The binder covers a surface of a GNAT family acetyltransferase from Rhodobacterales that runs from a largely nonpolar helical face to neighbouring strands and acidic loops. The starting design, a 79-residue minibinder, lays two helices on that face and extends its N-terminal loop toward the strands. Nothing here is measured: structures and outcomes alike are predictions.

Target sequence: MAVLLKAITSADIGPLSQINVREDQKDFIAPNPITIAQVRFEKGAYDFCIWDGETRVGLIAVIDICENDEPEEIDHPEAVYVWRLLIGAGFQGKGYGTAAIGQIEDWAAKRGRPLVQIQAVAENNAAIRLYEKLDYRRTGKMSDGEIQLEKWL

Starting design: RNSQLSEDQMRKIFKAYINELRKIKGDRSDDAELIRALAIFLIKDVKEYLKKVGDEDEFRELTEELRKELAKFEDEEEN

Backbone model:
Amino acid sequence: MAVLLKAITSADIGPLSQINVREDQKDFIAPNPITIAQVRFEKGAYDFCIWDGETRVGLIAVIDICENDEPEEIDHPEAVYVWRLLIGAGFQGKGYGTAAIGQIEDWAAKRGRPLVQIQAVAENNAAIRLYEKLDYRRTGKMSDGEIQLEKWL
Amino acid sequence: RNSQLSEDQMRKIFKAYINELRKIKGDRSDDAELIRALAIFLIKDVKEYLKKVGDEDEFRELTEELRKELAKFEDEEEN
């Protein structure tokens, strides 16, 4: 598995629009085109197509909180916040989410950020277990039905 | 914030894209093509999203304005 994060170009939009989560997950995350559209106008936001070789498998988008002009009260001011992580239904359970988060941790460290924060809908037990296996710990804070987790780098 | 967009976030995005389409008219760079491609999907995807939000008339008007701006560009392209 050779997972790489690559910046979004116009050529990615059509293919990414065809990459969707399972039907029972659609209320947990926005479709890829909507996320990409938001990123263009959210200060400090960055989006990446997740590639396995020449195959697109998903999208990850982050906010570098110190660059954002409207951070939320629960955001740590020096955090990179994992805003959206979408792995296509047929690619789930294969380690792509783990690999993408690991690359964001490296990306954050290279920018001099000391921690990564993430939120999960409290009912999304699979996502929470994934993050805890990656050594994220719950901060005890919640926002809009989402629990917050973090990892110091 | 990993959930779906709020009505206010959608309104902000639609207005931003209408303004950007006006600025990039004729521009063929990848950044301009990205904006156009995303505008097309905003129009398409908002129908599914609007089933869940309340101010359909405002978003219908914003969608119409996006479509008009895209049509100006498409008239300039070869078929």

Substitutions are always in the binder. Each candidate is made from, and compared with, the best design so far, called the template.

The first candidate combines R to K at position 1, L to F at position 34 and F to Y at position 41, and its predicted interaction with the target is weaker. Lysine keeps the salt bridge to target D75 but loses the one to E72, along with hydrogen bonds to Y81 and Q119, plausibly because an amine reaches fewer partners than arginine's broad tip. The new F34 touches more of the target, while Y41 trades target P33 for G14. The starting design remains the template.

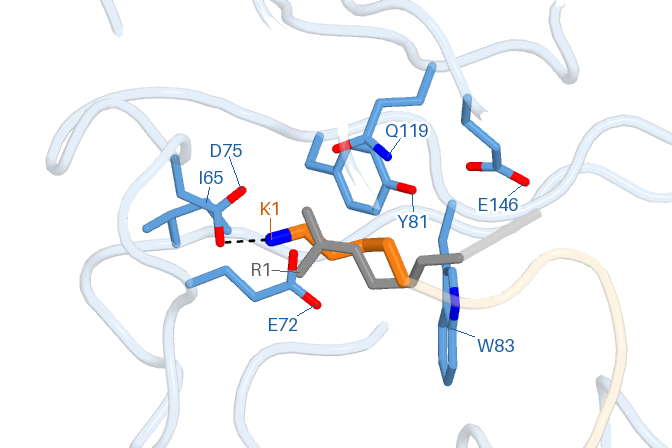
R to K at position 1 near target E72, D75, Y81 and W83, with the old side chain gray, the new one orange and target residues blue. Dashes in these pictures mark polar contacts in a single prediction; the discussion ignores those that don't recur across predictions.

When N to G at position 2 and Q to L at position 4 are modelled, the complex is stabilized. Glycine gives up hydrogen bonds to target Q119 and E146 and bonds through its backbone to W83 and R84, perhaps helped by its flexibility. Leucine replaces a hydrogen bond to the target K26 backbone with packing against D27, F28 and I29, a largely nonpolar patch. The pair shares the credit and enters the template.

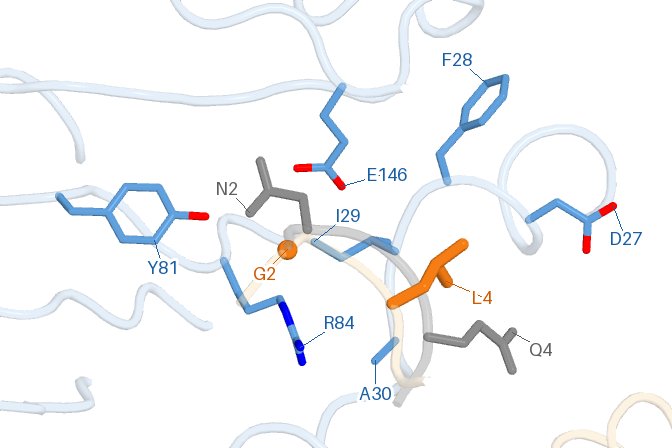
N to G at position 2 and Q to L at position 4, with target D27, F28, I29 and R84.

Carrying S to N at position 3 and D to Y at position 45, the binder is predicted to bind better. Asparagine keeps serine's hydrogen bonds to target A30, R84 and E146, adds one to the Q119 backbone and rests against I29. Where aspartate had no lasting contact, tyrosine lies on target P31 and I34, nonpolar partners that suit a ring. Both are carried forward.

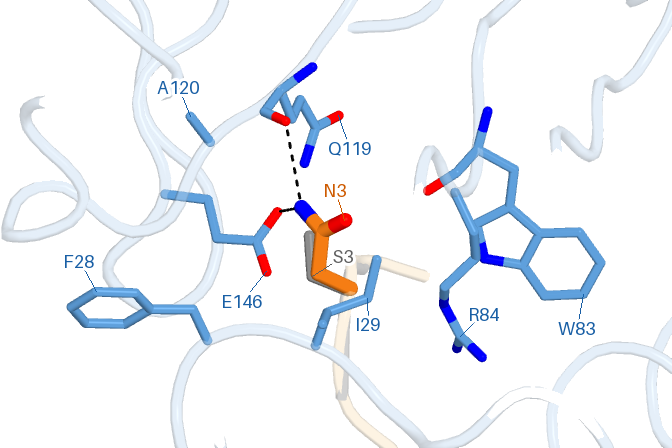
S to N at position 3, with target I29, R84, Q119 and E146.

N to M at position 3 with Y to F at position 17 is predicted to make a poorer binder. Methionine still touches target I29, but the hydrogen bonds to Q119 and E146 disappear. Phenylalanine keeps the packing on target A37 and F41 without the hydroxyl's bond to the A37 backbone. These polar losses may explain the result, and the template stands.

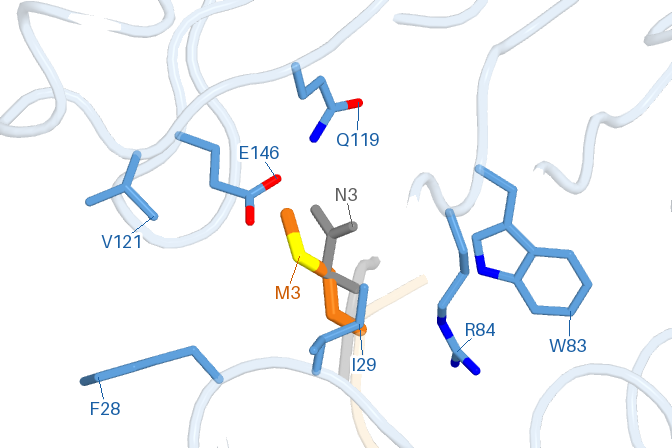
N to M at position 3, with target I29, R84, Q119 and E146.

For the candidate with L to V at position 4, L to M at position 38 and Y to F at position 45, computed binding strength shrinks sharply. The binder's M38 and F45 keep their predecessors' partners, but the shorter valine only grazes target D27 and leaves F28 and I29. That is the likeliest cause, although binder R1 also loses its salt bridge to target E42 while gaining one to E72.

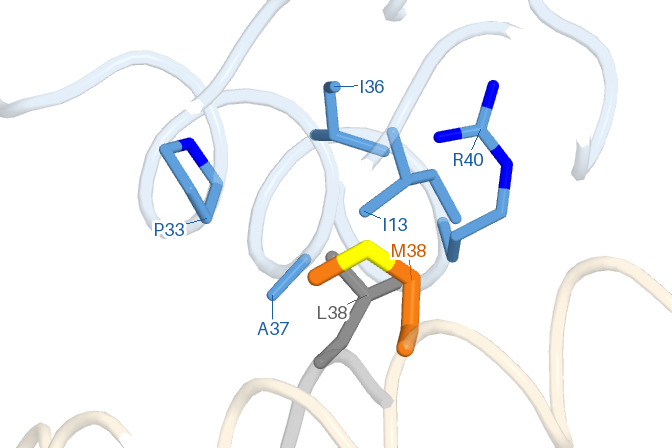
L to M at position 38, with target I13, P33, I36 and A37.

Predicted affinity after L to M at position 4 and L to Y at position 42 stands far below the template's. Methionine holds target D27 and I29 but misses F28. Tyrosine keeps target I34 and loses A37, perhaps being too bulky to lie as leucine does. Neither is kept.

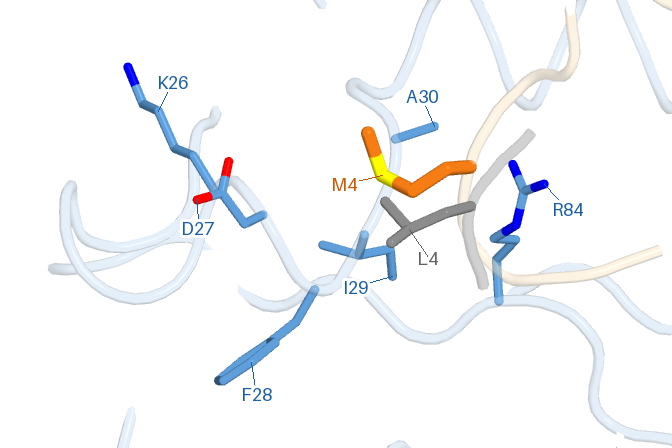
L to M at position 4, with target D27, F28 and I29.

Together, I to L at position 13, Y to V at position 17 and E to D at position 33 strengthen the predicted interaction. Isoleucine only brushes target A37, Q38 and F41, whereas leucine, branching farther from the backbone, settles against all three. Valine keeps target F41 but gives up A37, so tyrosine's hydrogen bond there appears dispensable. Aspartate hardly reaches target S10. The improved packing at position 13 is a plausible but unisolated cause, and all three join the template.

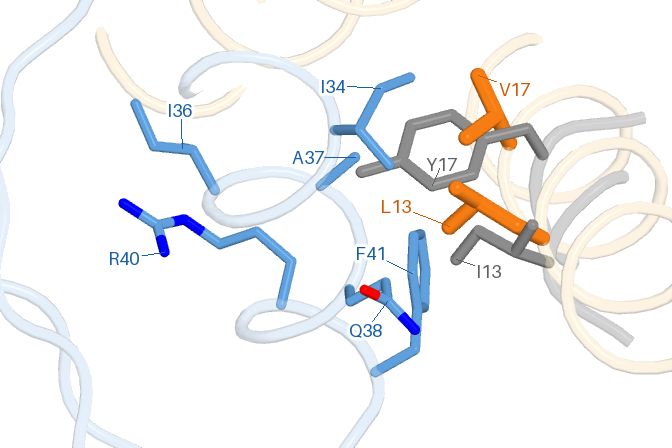
I to L at position 13 and Y to V at position 17, with target A37, Q38 and F41.

Modelling L to F at position 4 with I to A at position 35 greatly destabilizes the complex. The ring retains only target D27, losing F28 and I29, which suggests a poor fit of shape. Position 35 has little target contact before or after, though alanine could weaken the binder's own packing.

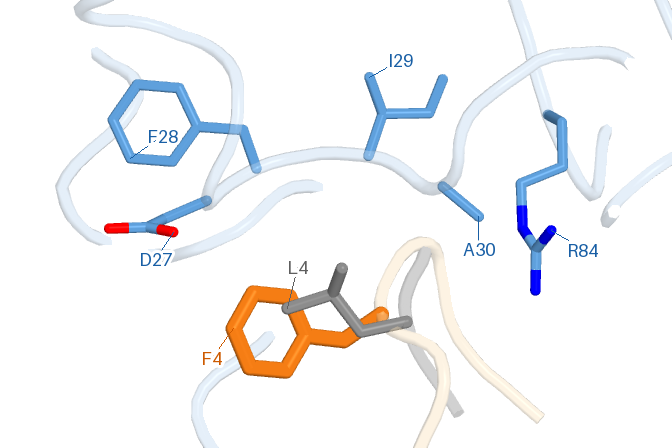
L to F at position 4, with target D27, F28 and I29.

With L to F at position 4, D to T at position 30 and L to K at position 34, the binder is expected to bind far worse. Phenylalanine again misses target F28, and threonine loses aspartate's hydrogen bonds to target S10. Lysine bonds to the target I8 backbone but stops packing on T9 and R40, whose positive charge may repel it. The template is unchanged.

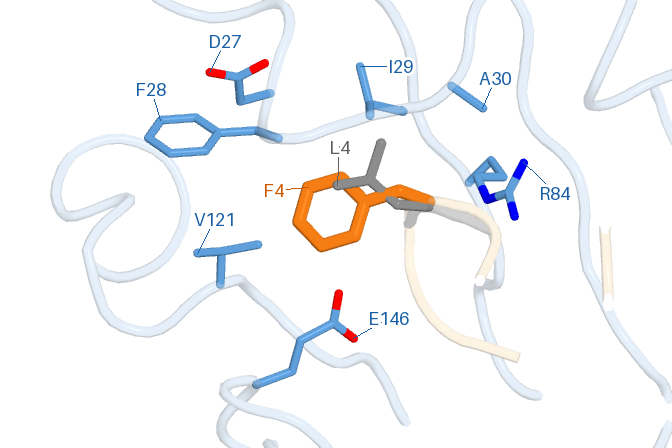
L to F at position 4, with target D27, F28 and I29.

L to P at position 13, L to F at position 34 and F to L at position 41 are predicted to leave a much poorer binder. Proline loses target F41 and probably distorts the first helix. The binder's L41 keeps the same partners, and F34 adds target I36. Both candidates with F34 fall behind despite its wider contact, though neither tests it alone.

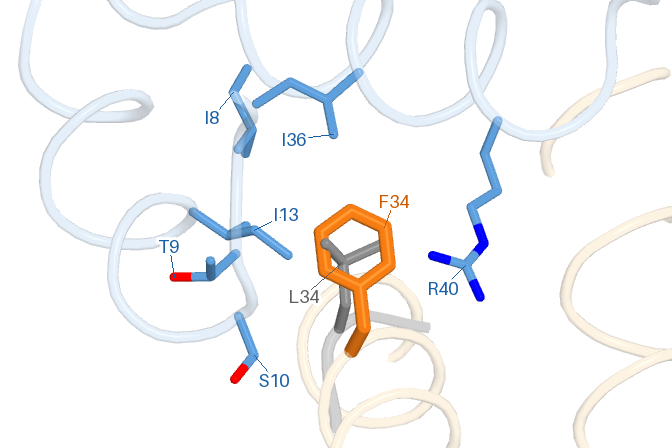
L to F at position 34, with target I8, I13, I36 and R40.

With K to V at position 25 and L to I at position 34, modelled binding strength persists at about the template's level. Position 25 has no lasting target contact either way. Isoleucine keeps target T9 and S10 but loses I8, I13 and R40, so leucine's full reach seems unnecessary. Neither substitution is adopted.

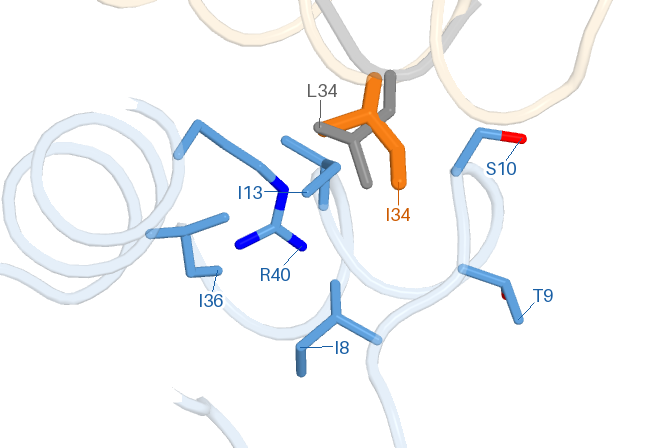
L to I at position 34, with target T9, S10, I13 and R40.

Expected affinity after L to Y at position 5, D to N at position 30 and Y to T at position 45 falls below the template's. The new Y5 exchanges target Q38 for A30 while keeping I34. Uncharged asparagine loses the grip on target T9 and S10, and the small threonine no longer reaches P31. Any of these could contribute.

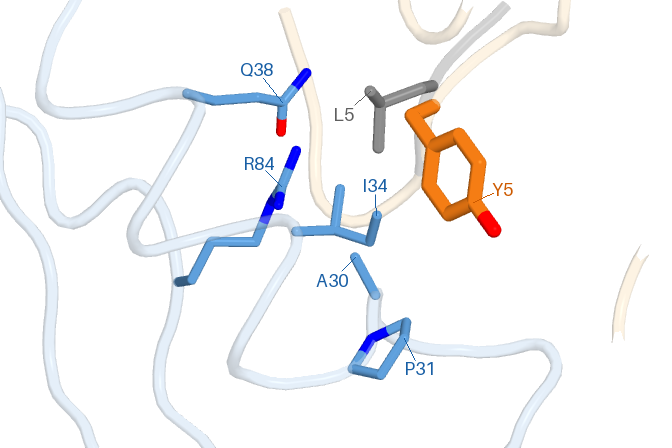
L to Y at position 5, with target A30, I34 and Q38.

L to I at position 34 with L to T at position 38 makes the predicted interaction neither stronger nor weaker. Isoleucine here loses only target I8, while threonine keeps I36 and A37 but leaves I13 and P33. This stretch apparently tolerates some lost packing, and the template keeps both leucines.

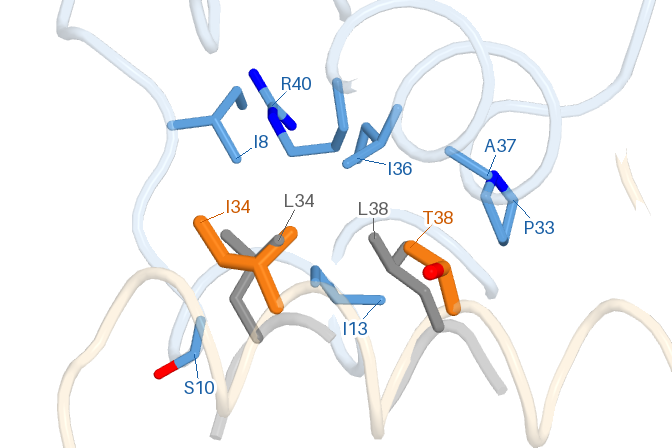
L to I at position 34 and L to T at position 38, with target I13, I36 and A37.

When L to M at position 4 and E to K at position 64 are modelled, the complex is essentially unaffected. Position 64 makes no sustained target contact. Methionine this time covers target D27, F28 and I29 and adds A30, so its earlier poor showing may owe more to the accompanying tyrosine at position 42. The template stays.

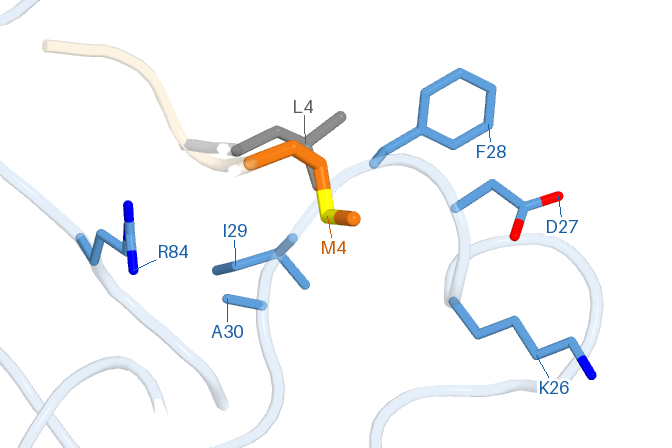
L to M at position 4, with target D27, F28, I29 and A30.

Carrying L to M at position 13 and A to G at position 37, the binder is predicted to bind far worse. Methionine shifts from target F41 to I34. Glycine removes the methyl group that rests on target I13 and may also loosen the second helix. Both are dropped.

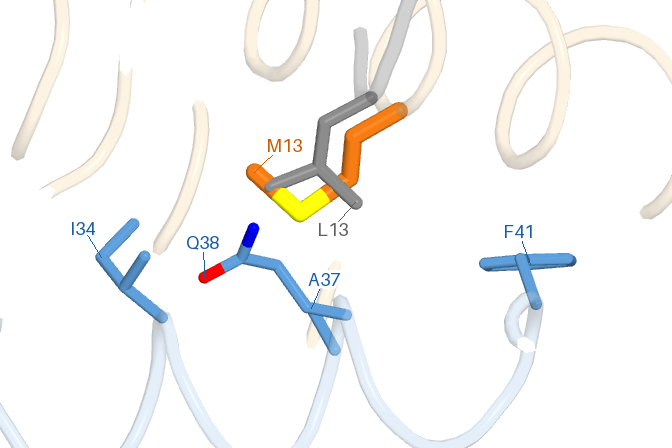
L to M at position 13, with target I34, A37, Q38 and F41.

I to T at position 35 with Y to R at position 45 is predicted to give a poorer binder. Threonine gains a hydrogen bond to target R40, but arginine abandons the nonpolar P31 and I34, and binder K52 loses its salt bridge to target D27. The new bond apparently does not offset these losses.

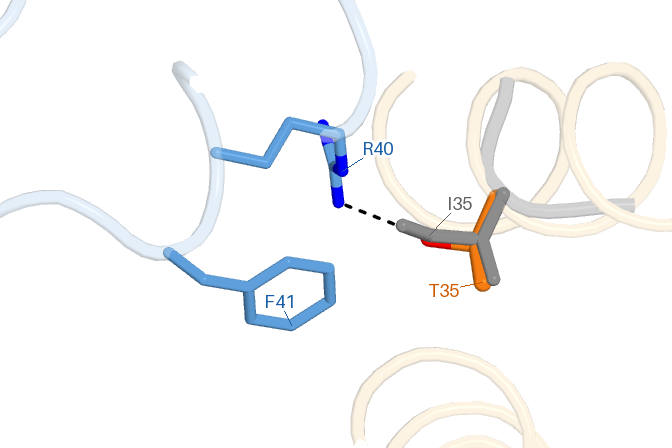
I to T at position 35, with target R40 and F41.

The best design overall carries G2, N3, L4, L13, V17, D33 and Y45. It is predicted to bind far better than the starting design, with a confidently modelled interface.

Final design: RGNLLSEDQMRKLFKAVINELRKIKGDRSDDADLIRALAIFLIKYVKEYLKKVGDEDEFRELTEELRKELAKFEDEEEN

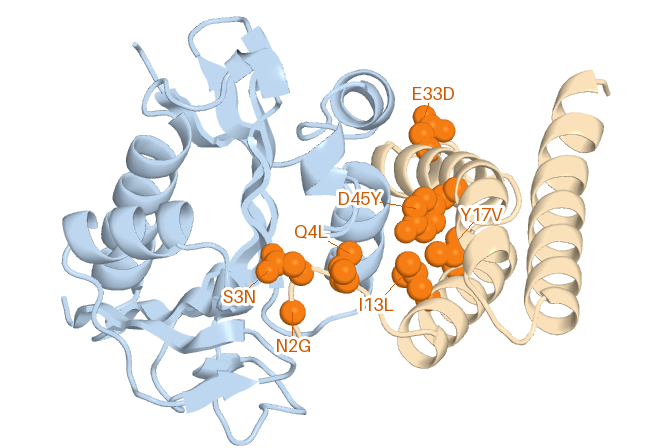
The final complex, with the target pale blue, the binder pale orange and side chains that differ from the start as orange spheres.

Because substitutions come in groups, individual preferences are inferences. In the binder's N-terminal loop, the predictions favor arginine at position 1 among target E42, E72 and D75, glycine at 2, and asparagine at 3 to hydrogen-bond with target E146. Position 4 does best with leucine, or comparably methionine, covering target F28 and I29. Every candidate that loses the F28 contact is predicted to bind far worse.

On the helices, the predictions favor leucine at 13 and valine at 17 against target F41, aspartate at 30 for target S10, alanine at 37 and phenylalanine at 41 over target I13, and tyrosine at 45 across target P31 and I34. Leucine suits 34 and 38, with isoleucine and threonine tolerated respectively. They argue against valine or phenylalanine at 4, proline or methionine at 13, phenylalanine or lysine at 34, glycine at 37, tyrosine at 42, and small or charged side chains at 45.